# Reshaping a minibinder against molybdopterin synthase

The target was the catalytic subunit of molybdopterin synthase from Botrimarina.

Target sequence: MSDSAISVQLVTGPIGPSRPLLACDAGAVLLFEGIVRPTENGEPLDALDYEAYEPLTTRELQRLANRTLTDFGLIAMRVEHSVGCVAAGQVSFRLIVAAAHRAEAIGAIDRFINQMKQSIPLWKMPVYRLSND

Starting binder: GKIIDIKINVKSNLSEEEAKKLAEKVEEIVEKEVKKLAKEAGLKFLRLPGKPKVSISPSGKIKVNRGHFAVLDEDDNLLIFVKPTLIVRKPKN

A model of the two together, with the target as the first chain:
């Protein structure tokens, strides 16, 4: 396994089209996408504005990815999270994991997402459309 | 590390400007207490750069994020990240 088994990136704006995660000895590759919904608690919104606090956000996210790969015995993982404004319907988070079997991959995705929400300093604020500023 | 999202919910007809002023007072209190706790534990306190953000929903709910504080150990490991949020909701009509 190469030193580049983990890729963590903060992306300004929406996350673009996905690229395959190439892991030649993987028996399972799973993809999770966080998509900005057009509502929050029943209220309509145009976007979410994500704020990161560098270098803490990237460092903590890399540490979480490292722990996840090790604890679940993953072959590879790619983590992308938006910063800045992401409109409703666009992708703000993408997690791809590769593992020998599906059980590790499913567990890794679930735990990574739960821990990311609890431990990564990355906030979101709703943005409502304003007519011609 | 551990994220502490301090949410303060108020049902009131506060204006946006009144909400911002209240959020400043909340920030001052939270900063003072987090800094005190860090000092008592022999830990580092850091006020992080971050701009105050205000969001107003169509129903008139005002959300103000102001203040970003980190507590680190001597090796710069993040122990606690604190972000206070004031949420003002209109009373029901």
């Amino acid at each position: 396994m190469s030193d580049s088994a983990i890729s963590v990136q903060l992306v300004t704006g929406p996350i673009g089209p996905s690229r395959p995660l190439l892991a030649c000895d993987a028996g399972a590759v799973l993809l999770f996408e966080g998509i900005v919904r057009p509502t929050e608690n029943g209220e309509p919104l145009d976007a979410l504005d994500y704020e990161a606090y560098e270098p803490l956000t990237t460092r903590e996210l890399q540490r979480l990815a490292n722990r996840t790969l090790t604890d679940f015995g993953l072959i590879a993982m790619r983590v992308e999270h938006s910063v800045g404004c992401v409109a409703a319907g666009q992708v703000s988070f993408r997690l791809i994991v590769a593992a020998a079997h599906r059980a590790e991959a499913i567990g890794a995705i679930d735990r990574f997402i739960n821990q990311m929400k609890q431990s990564i300093p990355l906030w979101k604020m709703p943005v409502y459309r304003l007519s011609n500023d | 590390g551990k994220i502490i999202d301090i949410k303060i919910n108020v049902k009131s007809n506060l204006s946006e400007e009144e909400a911002k002023k209240l959020a400043e007072k909340v920030e001052e209190i939270v900063e003072k207490e987090v800094k005190k706790l860090a000092k008592e534990a022999g830990l580092k306190f850091l006020r992080l750069p971050g701009k105050p953000k205000v969001s107003i929903s169509p129903s008139g709910k005002i959300k103000v994020n102001r203040g970003h504080f980190a507590v680190l150990d001597e090796d710069d490991n993040l122990l606690i990240f604190v972000k206070p949020t004031l949420i003002v909701r209109k009373p029901k009509n």

All structures and changes in binding described here were computed, and none was measured.

## The aromatic patch and neighbouring strands

The first trial gave the binder threonine in place of Leu78 and glutamate in place of Lys83. Predicted binding was weaker. Leu78, in a loop, had rested against the target's Glu60 and Pro121, and Lys83, on strand 6, against its Trp123. The variant could not be placed reliably on the target, perhaps because both new side chains offered less nonpolar surface.

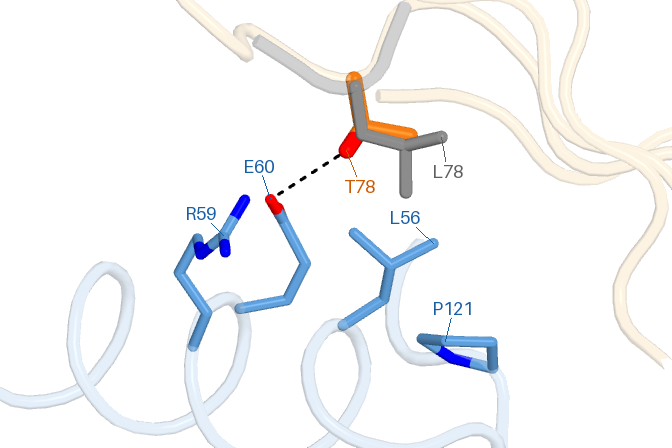
Threonine in place of binder Leu78 near target Glu60 and Pro121, with the old side chain gray, the new one orange and target residues blue. These views use one predicted model apiece and draw its polar contacts as dashes; the text counts only contacts that most of the models share.

Phenylalanine in place of Asn65, with histidine in place of Asn77, was worth a look because it left predicted binding about the same. On strand 4, the ring kept the contact with the target's Met125 and reached its Trp123. The loop histidine only leaned on the target's Arg63, where asparagine had formed a hydrogen bond. Gain and loss may have cancelled, and the starting design stayed.

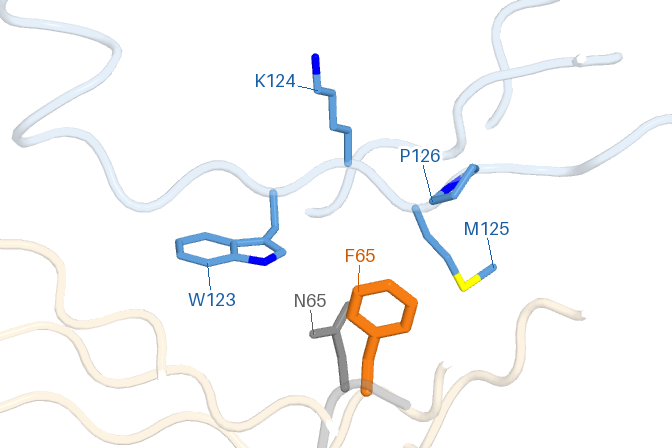
Phenylalanine in place of binder Asn65, beside target Trp123 and Met125.

As for glutamine in place of Ile3, glutamate in place of Asn65, glycine in place of Asp76 and arginine in place of Lys83, the binder ended up binding worse in the prediction. No dependable binding arrangement emerged. Ile3, on strand 1, had shared a backbone hydrogen bond with the target's Gln118 and lain along its stretch from Gln118 to Pro121. Polar glutamine may have suited that packing poorly, though any of the four substitutions could have contributed.

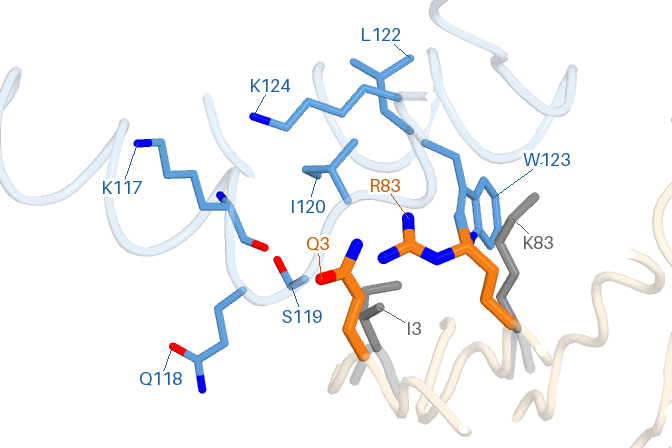
Glutamine in place of binder Ile3 and arginine in place of Lys83, with target Gln118, Ser119 and Trp123.

## The surface around the target's Met125 and Tyr128

Isoleucine in place of Lys53 and histidine in place of Lys61 yielded a binder predicted to grip less firmly than the best design so far. Lys53, on strand 3, had formed a salt bridge with the target's Asp49 and touched its Glu51 and Met125, whereas Lys61 had no lasting contact. The variant's position on the target was uncertain, plausibly because a positive charge had vanished beside two acidic residues.

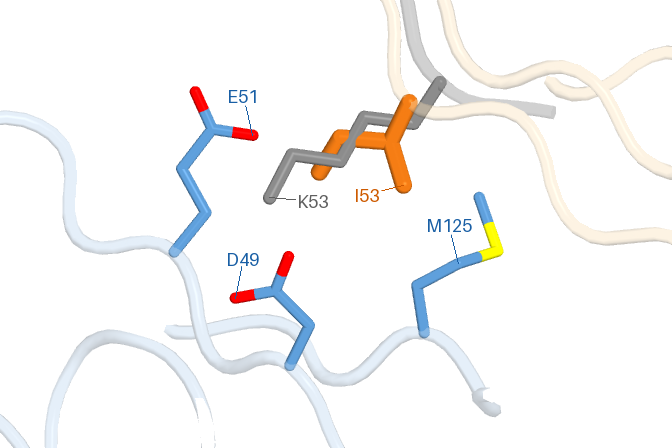
Isoleucine in place of binder Lys53, near target Asp49, Glu51 and Met125.

A variant with methionine in place of Lys61 and isoleucine in place of Lys63 was built from the best design so far. It was the stronger binder in the model. On strand 4, Met61 reached the target's Asn41 and Tyr128, while Ile63 kept the contact with its Met125 and added Pro126. Hydrophobic side chains probably suited this largely nonpolar surface better than lysines, which are costly to shield from water. Both substitutions were carried forward.

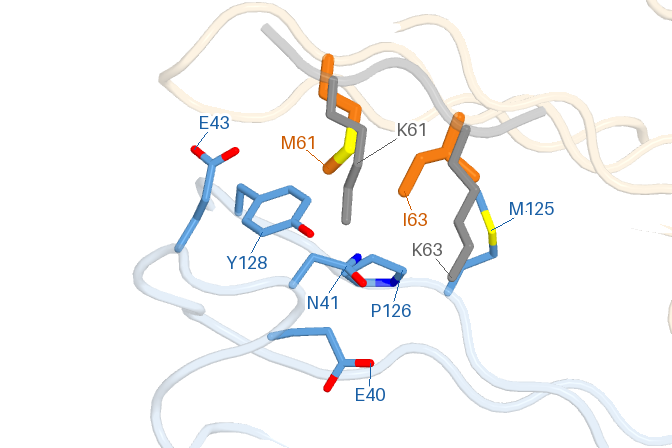
Methionine in place of binder Lys61 and isoleucine in place of Lys63, with target Asn41, Met125, Pro126 and Tyr128.

Proline in place of Leu48, alanine in place of both Ser55 and Ser57, and glutamine in place of Asn65 were thought to leave the binder better able to bind. On strand 3, the serines' hydrogen bonds to the target's Pro126 backbone and Glu43 gave way to packing: Ala55 met its Met125, Pro126 and Tyr128, and Ala57 its Glu43 and Tyr128. The longer Gln65 added a hydrogen bond to the target's Lys124 backbone. In a loop, Pro48 still touched the target's Tyr53 but not its Leu56. No single substitution could take the credit, and all four were kept.

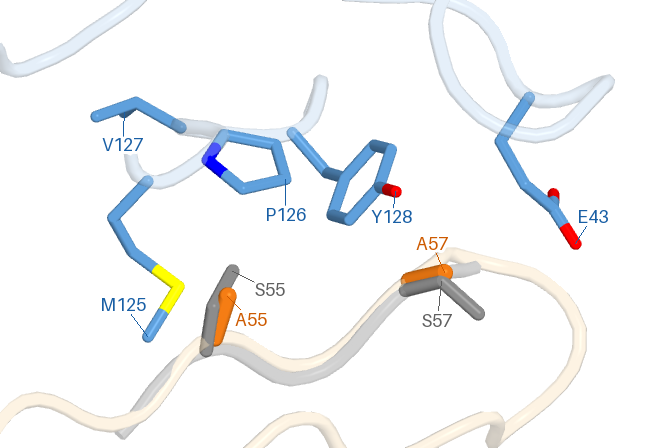
Alanine in place of binder Ser55 and Ser57, with target Glu43, Met125, Pro126 and Tyr128.

## The face around the target's Tyr53 and Trp123

Predicted binding was far weaker after a trial with histidine in place of Lys51, lysine in place of Ser59, and leucine in place of both Phe81 and Lys83. On strand 6, Phe81 had spanned the target's Tyr53, Leu56, Pro121 and Trp123, but the smaller leucine missed Tyr53 and Leu56. Leu83 could not keep the salt bridge to the target's Glu51 or the hydrogen bond to its Tyr53 that Lys83 had by then acquired. Lys59, in a loop, also lost serine's hydrogen bond to the target's Glu43.

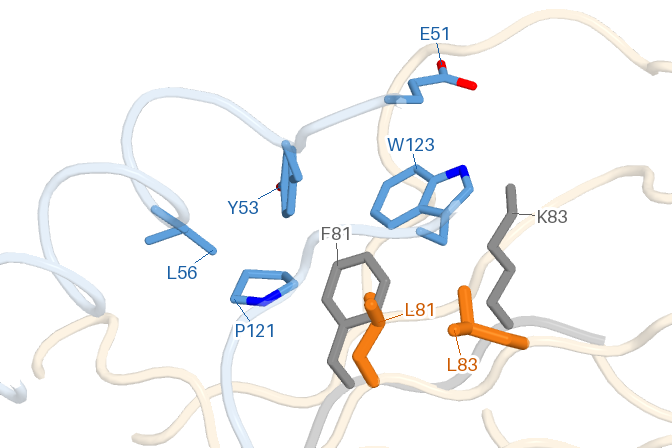
Leucine in place of binder Phe81 and Lys83, with target Glu51, Tyr53, Leu56, Pro121 and Trp123.

Phenylalanine in place of Ile3, tyrosine in place of Lys51, and valine in place of both Ala70 and Leu72 merited a look because they impaired predicted binding. Phe3 kept the backbone bond to the target's Gln118 but packed only against its Ser119, losing Ile120, Pro121 and Trp123. The ring may have fitted poorly where branched isoleucine had nestled. Val70, on strand 5, gained the target's Tyr53, while Tyr51 and Val72 made no lasting contact.

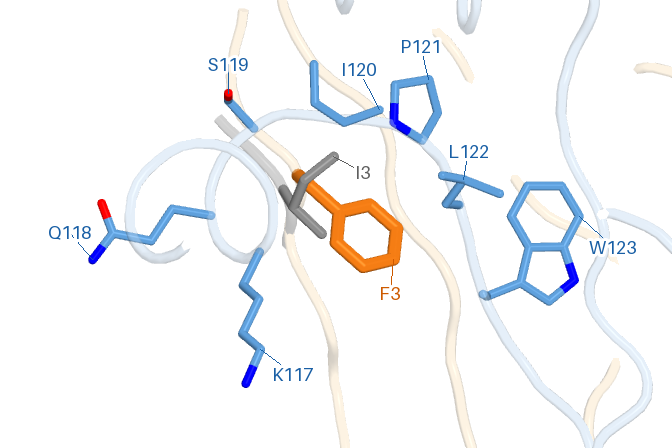
Phenylalanine in place of binder Ile3, beside the target's stretch from Gln118 to Trp123.

With threonine in place of Gly1 and tyrosine in place of Leu78, the binder was expected to bind worse. Thr1, at the chain's tip, only grazed the target. Tyr78 left the target's Glu60 and Pro121 for its Leu56 and Tyr53, hydrogen bonding to the latter, and the binder's Asp76 lost its backbone bond to the target's Arg59. The new contacts apparently did not repay those given up.

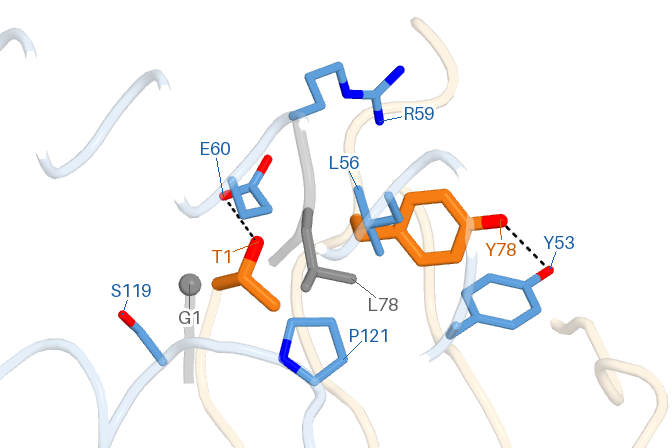
Tyrosine in place of binder Leu78 and threonine in place of Gly1, with target Tyr53, Leu56, Glu60, Ser119 and Pro121.

## Backbone bonds and their surroundings

Threonine in place of Met61 and tyrosine in place of Gln65 produced a looser predicted grip than that of the best design so far. The short threonine no longer reached the target's Tyr128. Tyr65 lay against its Trp123 and Met125 but forfeited the bond to its Lys124 backbone. As with phenylalanine earlier, a ring here added a contact without the variant improving.

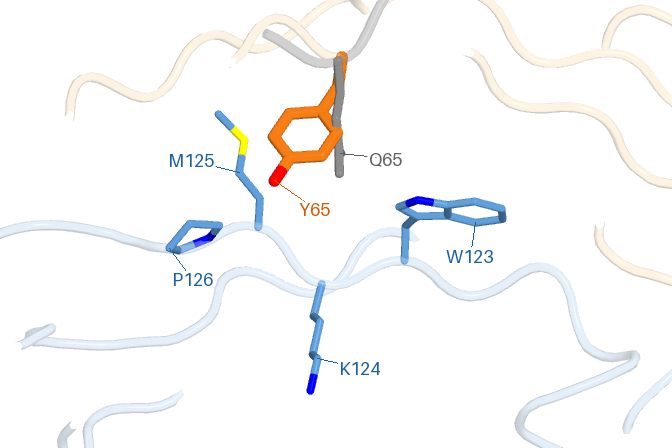
Tyrosine in place of binder Gln65, near target Trp123, Lys124 and Met125.

Another variant of the best design so far had serine in place of Ile4 and leucine in place of Asp76. It was modelled as the weaker binder. Ser4, on strand 1, gained a hydrogen bond to the target's Gln118 backbone, but the neighbouring Ile3 stopped packing against the target's Gln118, Ser119 and Ile120, a possible cause. Leu76 preserved the loop's backbone bond to the target's Arg59, although it removed a negative charge near that arginine.

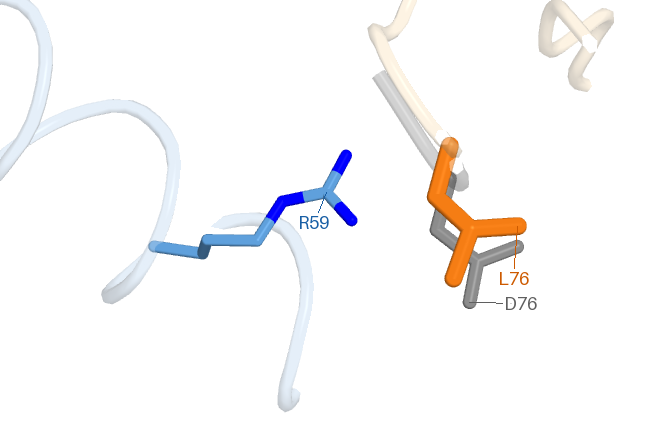
Leucine in place of binder Asp76, beside target Arg59.

## The binder's strand 6 and the charged contacts

Glycine in place of Ala57, leucine in place of Ile63, tyrosine in place of Phe81 and glutamate in place of Lys83 were thought to leave the binder far less able to bind. Gly57 only brushed the target's Glu43 and Tyr128, while Leu63 kept isoleucine's partners. Tyr81 lost the target's Tyr53 and Leu56, perhaps because its hydroxyl was hard to accommodate. Glu83 lost the bonds to the target's Glu51 and Tyr53, and its negative charge probably opposed that glutamate.

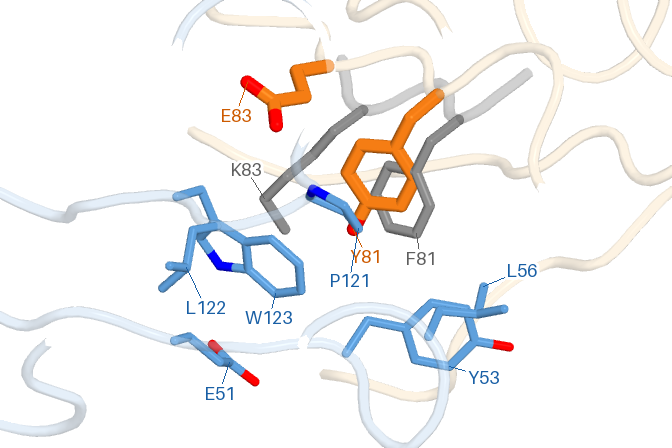
Tyrosine in place of binder Phe81 and glutamate in place of Lys83, with target Glu51, Tyr53, Leu56 and Trp123.

Computed binding was weaker after phenylalanine in place of Lys51 and leucine in place of Phe81. Loop position 51 had scarcely met the target and now made no steady contact. Leu81 held only the target's Pro121, losing its Tyr53, Leu56 and Trp123, and the binder's Ile3 and Lys83 also lost contacts. This suggested that the ring at position 81 had supported its neighbours too.

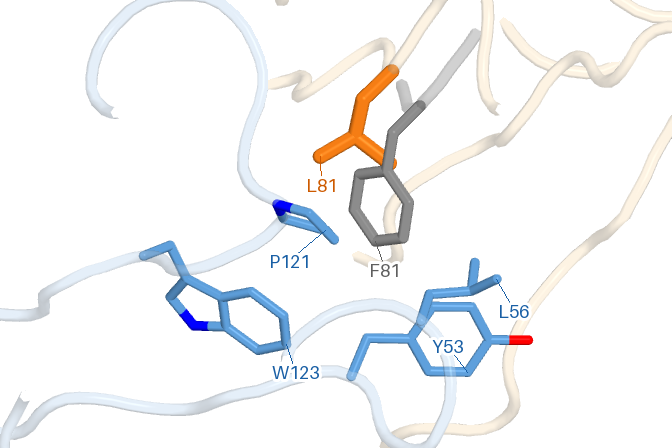
Leucine in place of binder Phe81, among target Tyr53, Leu56, Pro121 and Trp123.

Lysine in place of Arg47, with arginine in place of Lys53, was worth a look because it improved predicted binding. Loop position 47 had no stable contact either way. Lys53 had by now formed salt bridges with the target's Asp49 and Glu51. Arg53 kept the Glu51 bridge and the packing on the target's Met125, added packing on Glu51, and hydrogen bonded to the Asp49 backbone instead. Its broad, flat charged group may have fitted better. Both substitutions were adopted.

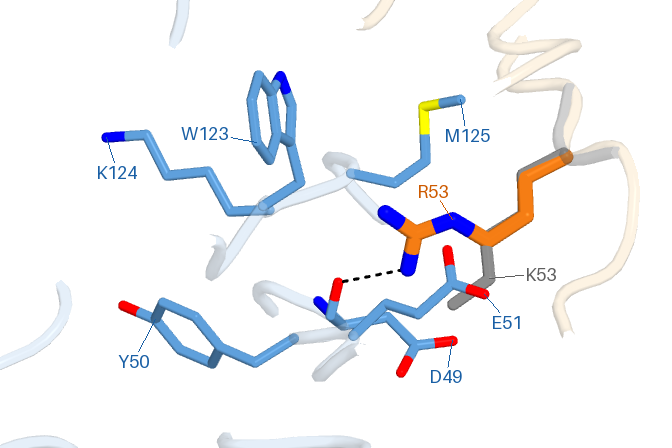
Arginine in place of binder Lys53, with target Asp49, Glu51 and Met125.

As for glutamate in place of Asn9 and alanine in place of Arg66, the binder ended up with worse predicted binding. Neither position, on strands 1 and 4 respectively, touched the target steadily before or after, so direct contacts did not explain the result. Elsewhere, the binder's Pro48 and Lys83 loosened their hold on the target's Tyr53, and its Asp5 left the target's Trp123.

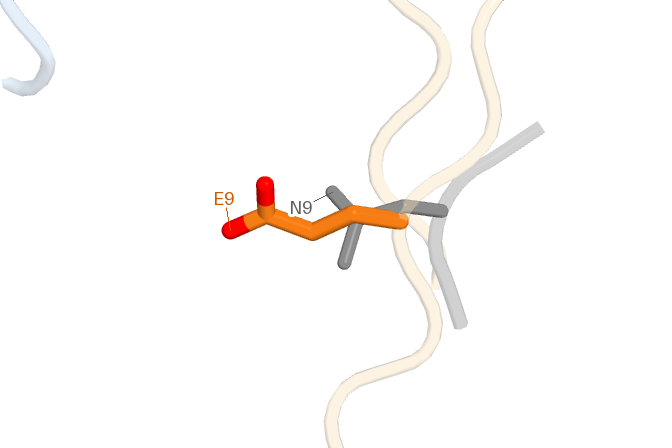
Glutamate in place of binder Asn9, with no target residue near enough to draw.

Valine in place of Ile3, glutamate in place of Ala55, phenylalanine in place of Leu78 and tyrosine in place of Phe81 yielded a binder predicted to grip far less firmly than the best design so far. The shorter Val3 missed the target's Pro121 and Trp123, and Tyr81 retained only its Pro121. Glu55 brought a charge onto the nonpolar surface and lost the target's Tyr128, while the binder's Arg53 let go of the target's Asp49 and Glu51. Phe78 added the target's Leu56, apparently too little to compensate.

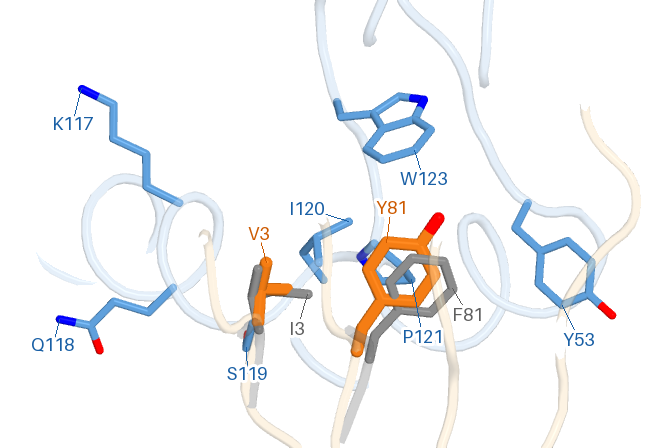
Valine in place of binder Ile3 and tyrosine in place of Phe81, with target Tyr53, Gln118, Pro121 and Trp123.

## The interface as a whole

The best design overall carried Lys47, Pro48, Arg53, Ala55, Ala57, Met61, Ile63 and Gln65. It was predicted to bind far better than the starting design, with a confidently modelled interface.

Final binder: GKIIDIKINVKSNLSEEEAKKLAEKVEEIVEKEVKKLAKEAGLKFLKPPGKPRVAIAPSGMIIVQRGHFAVLDEDDNLLIFVKPTLIVRKPKN

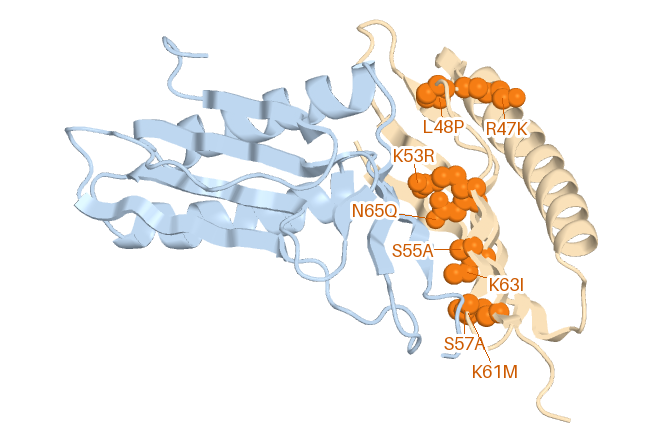
The final complex, with the target pale blue, the binder pale orange and side chains that differ from the start as orange spheres.

Substitutions always came in groups, so preferences at single positions remained inferences. The predictions favored a hydrophobic group around the target's Pro121, made of the binder's branched Ile3, aliphatic Leu78 and aromatic Phe81. Over the target's Met125 to Tyr128, they favored small alanines at binder positions 55 and 57 and larger nonpolar side chains at 61 and 63. They also favored positive charges at binder positions 53 and 83 near the target's Glu51, and glutamine at 65 to reach its Lys124 backbone.

They argued against shrinking Phe81 or giving it a hydroxyl, placing rings at binder positions 3 or 78, putting acids at 55 or 83, and trading established packing for an isolated new hydrogen bond.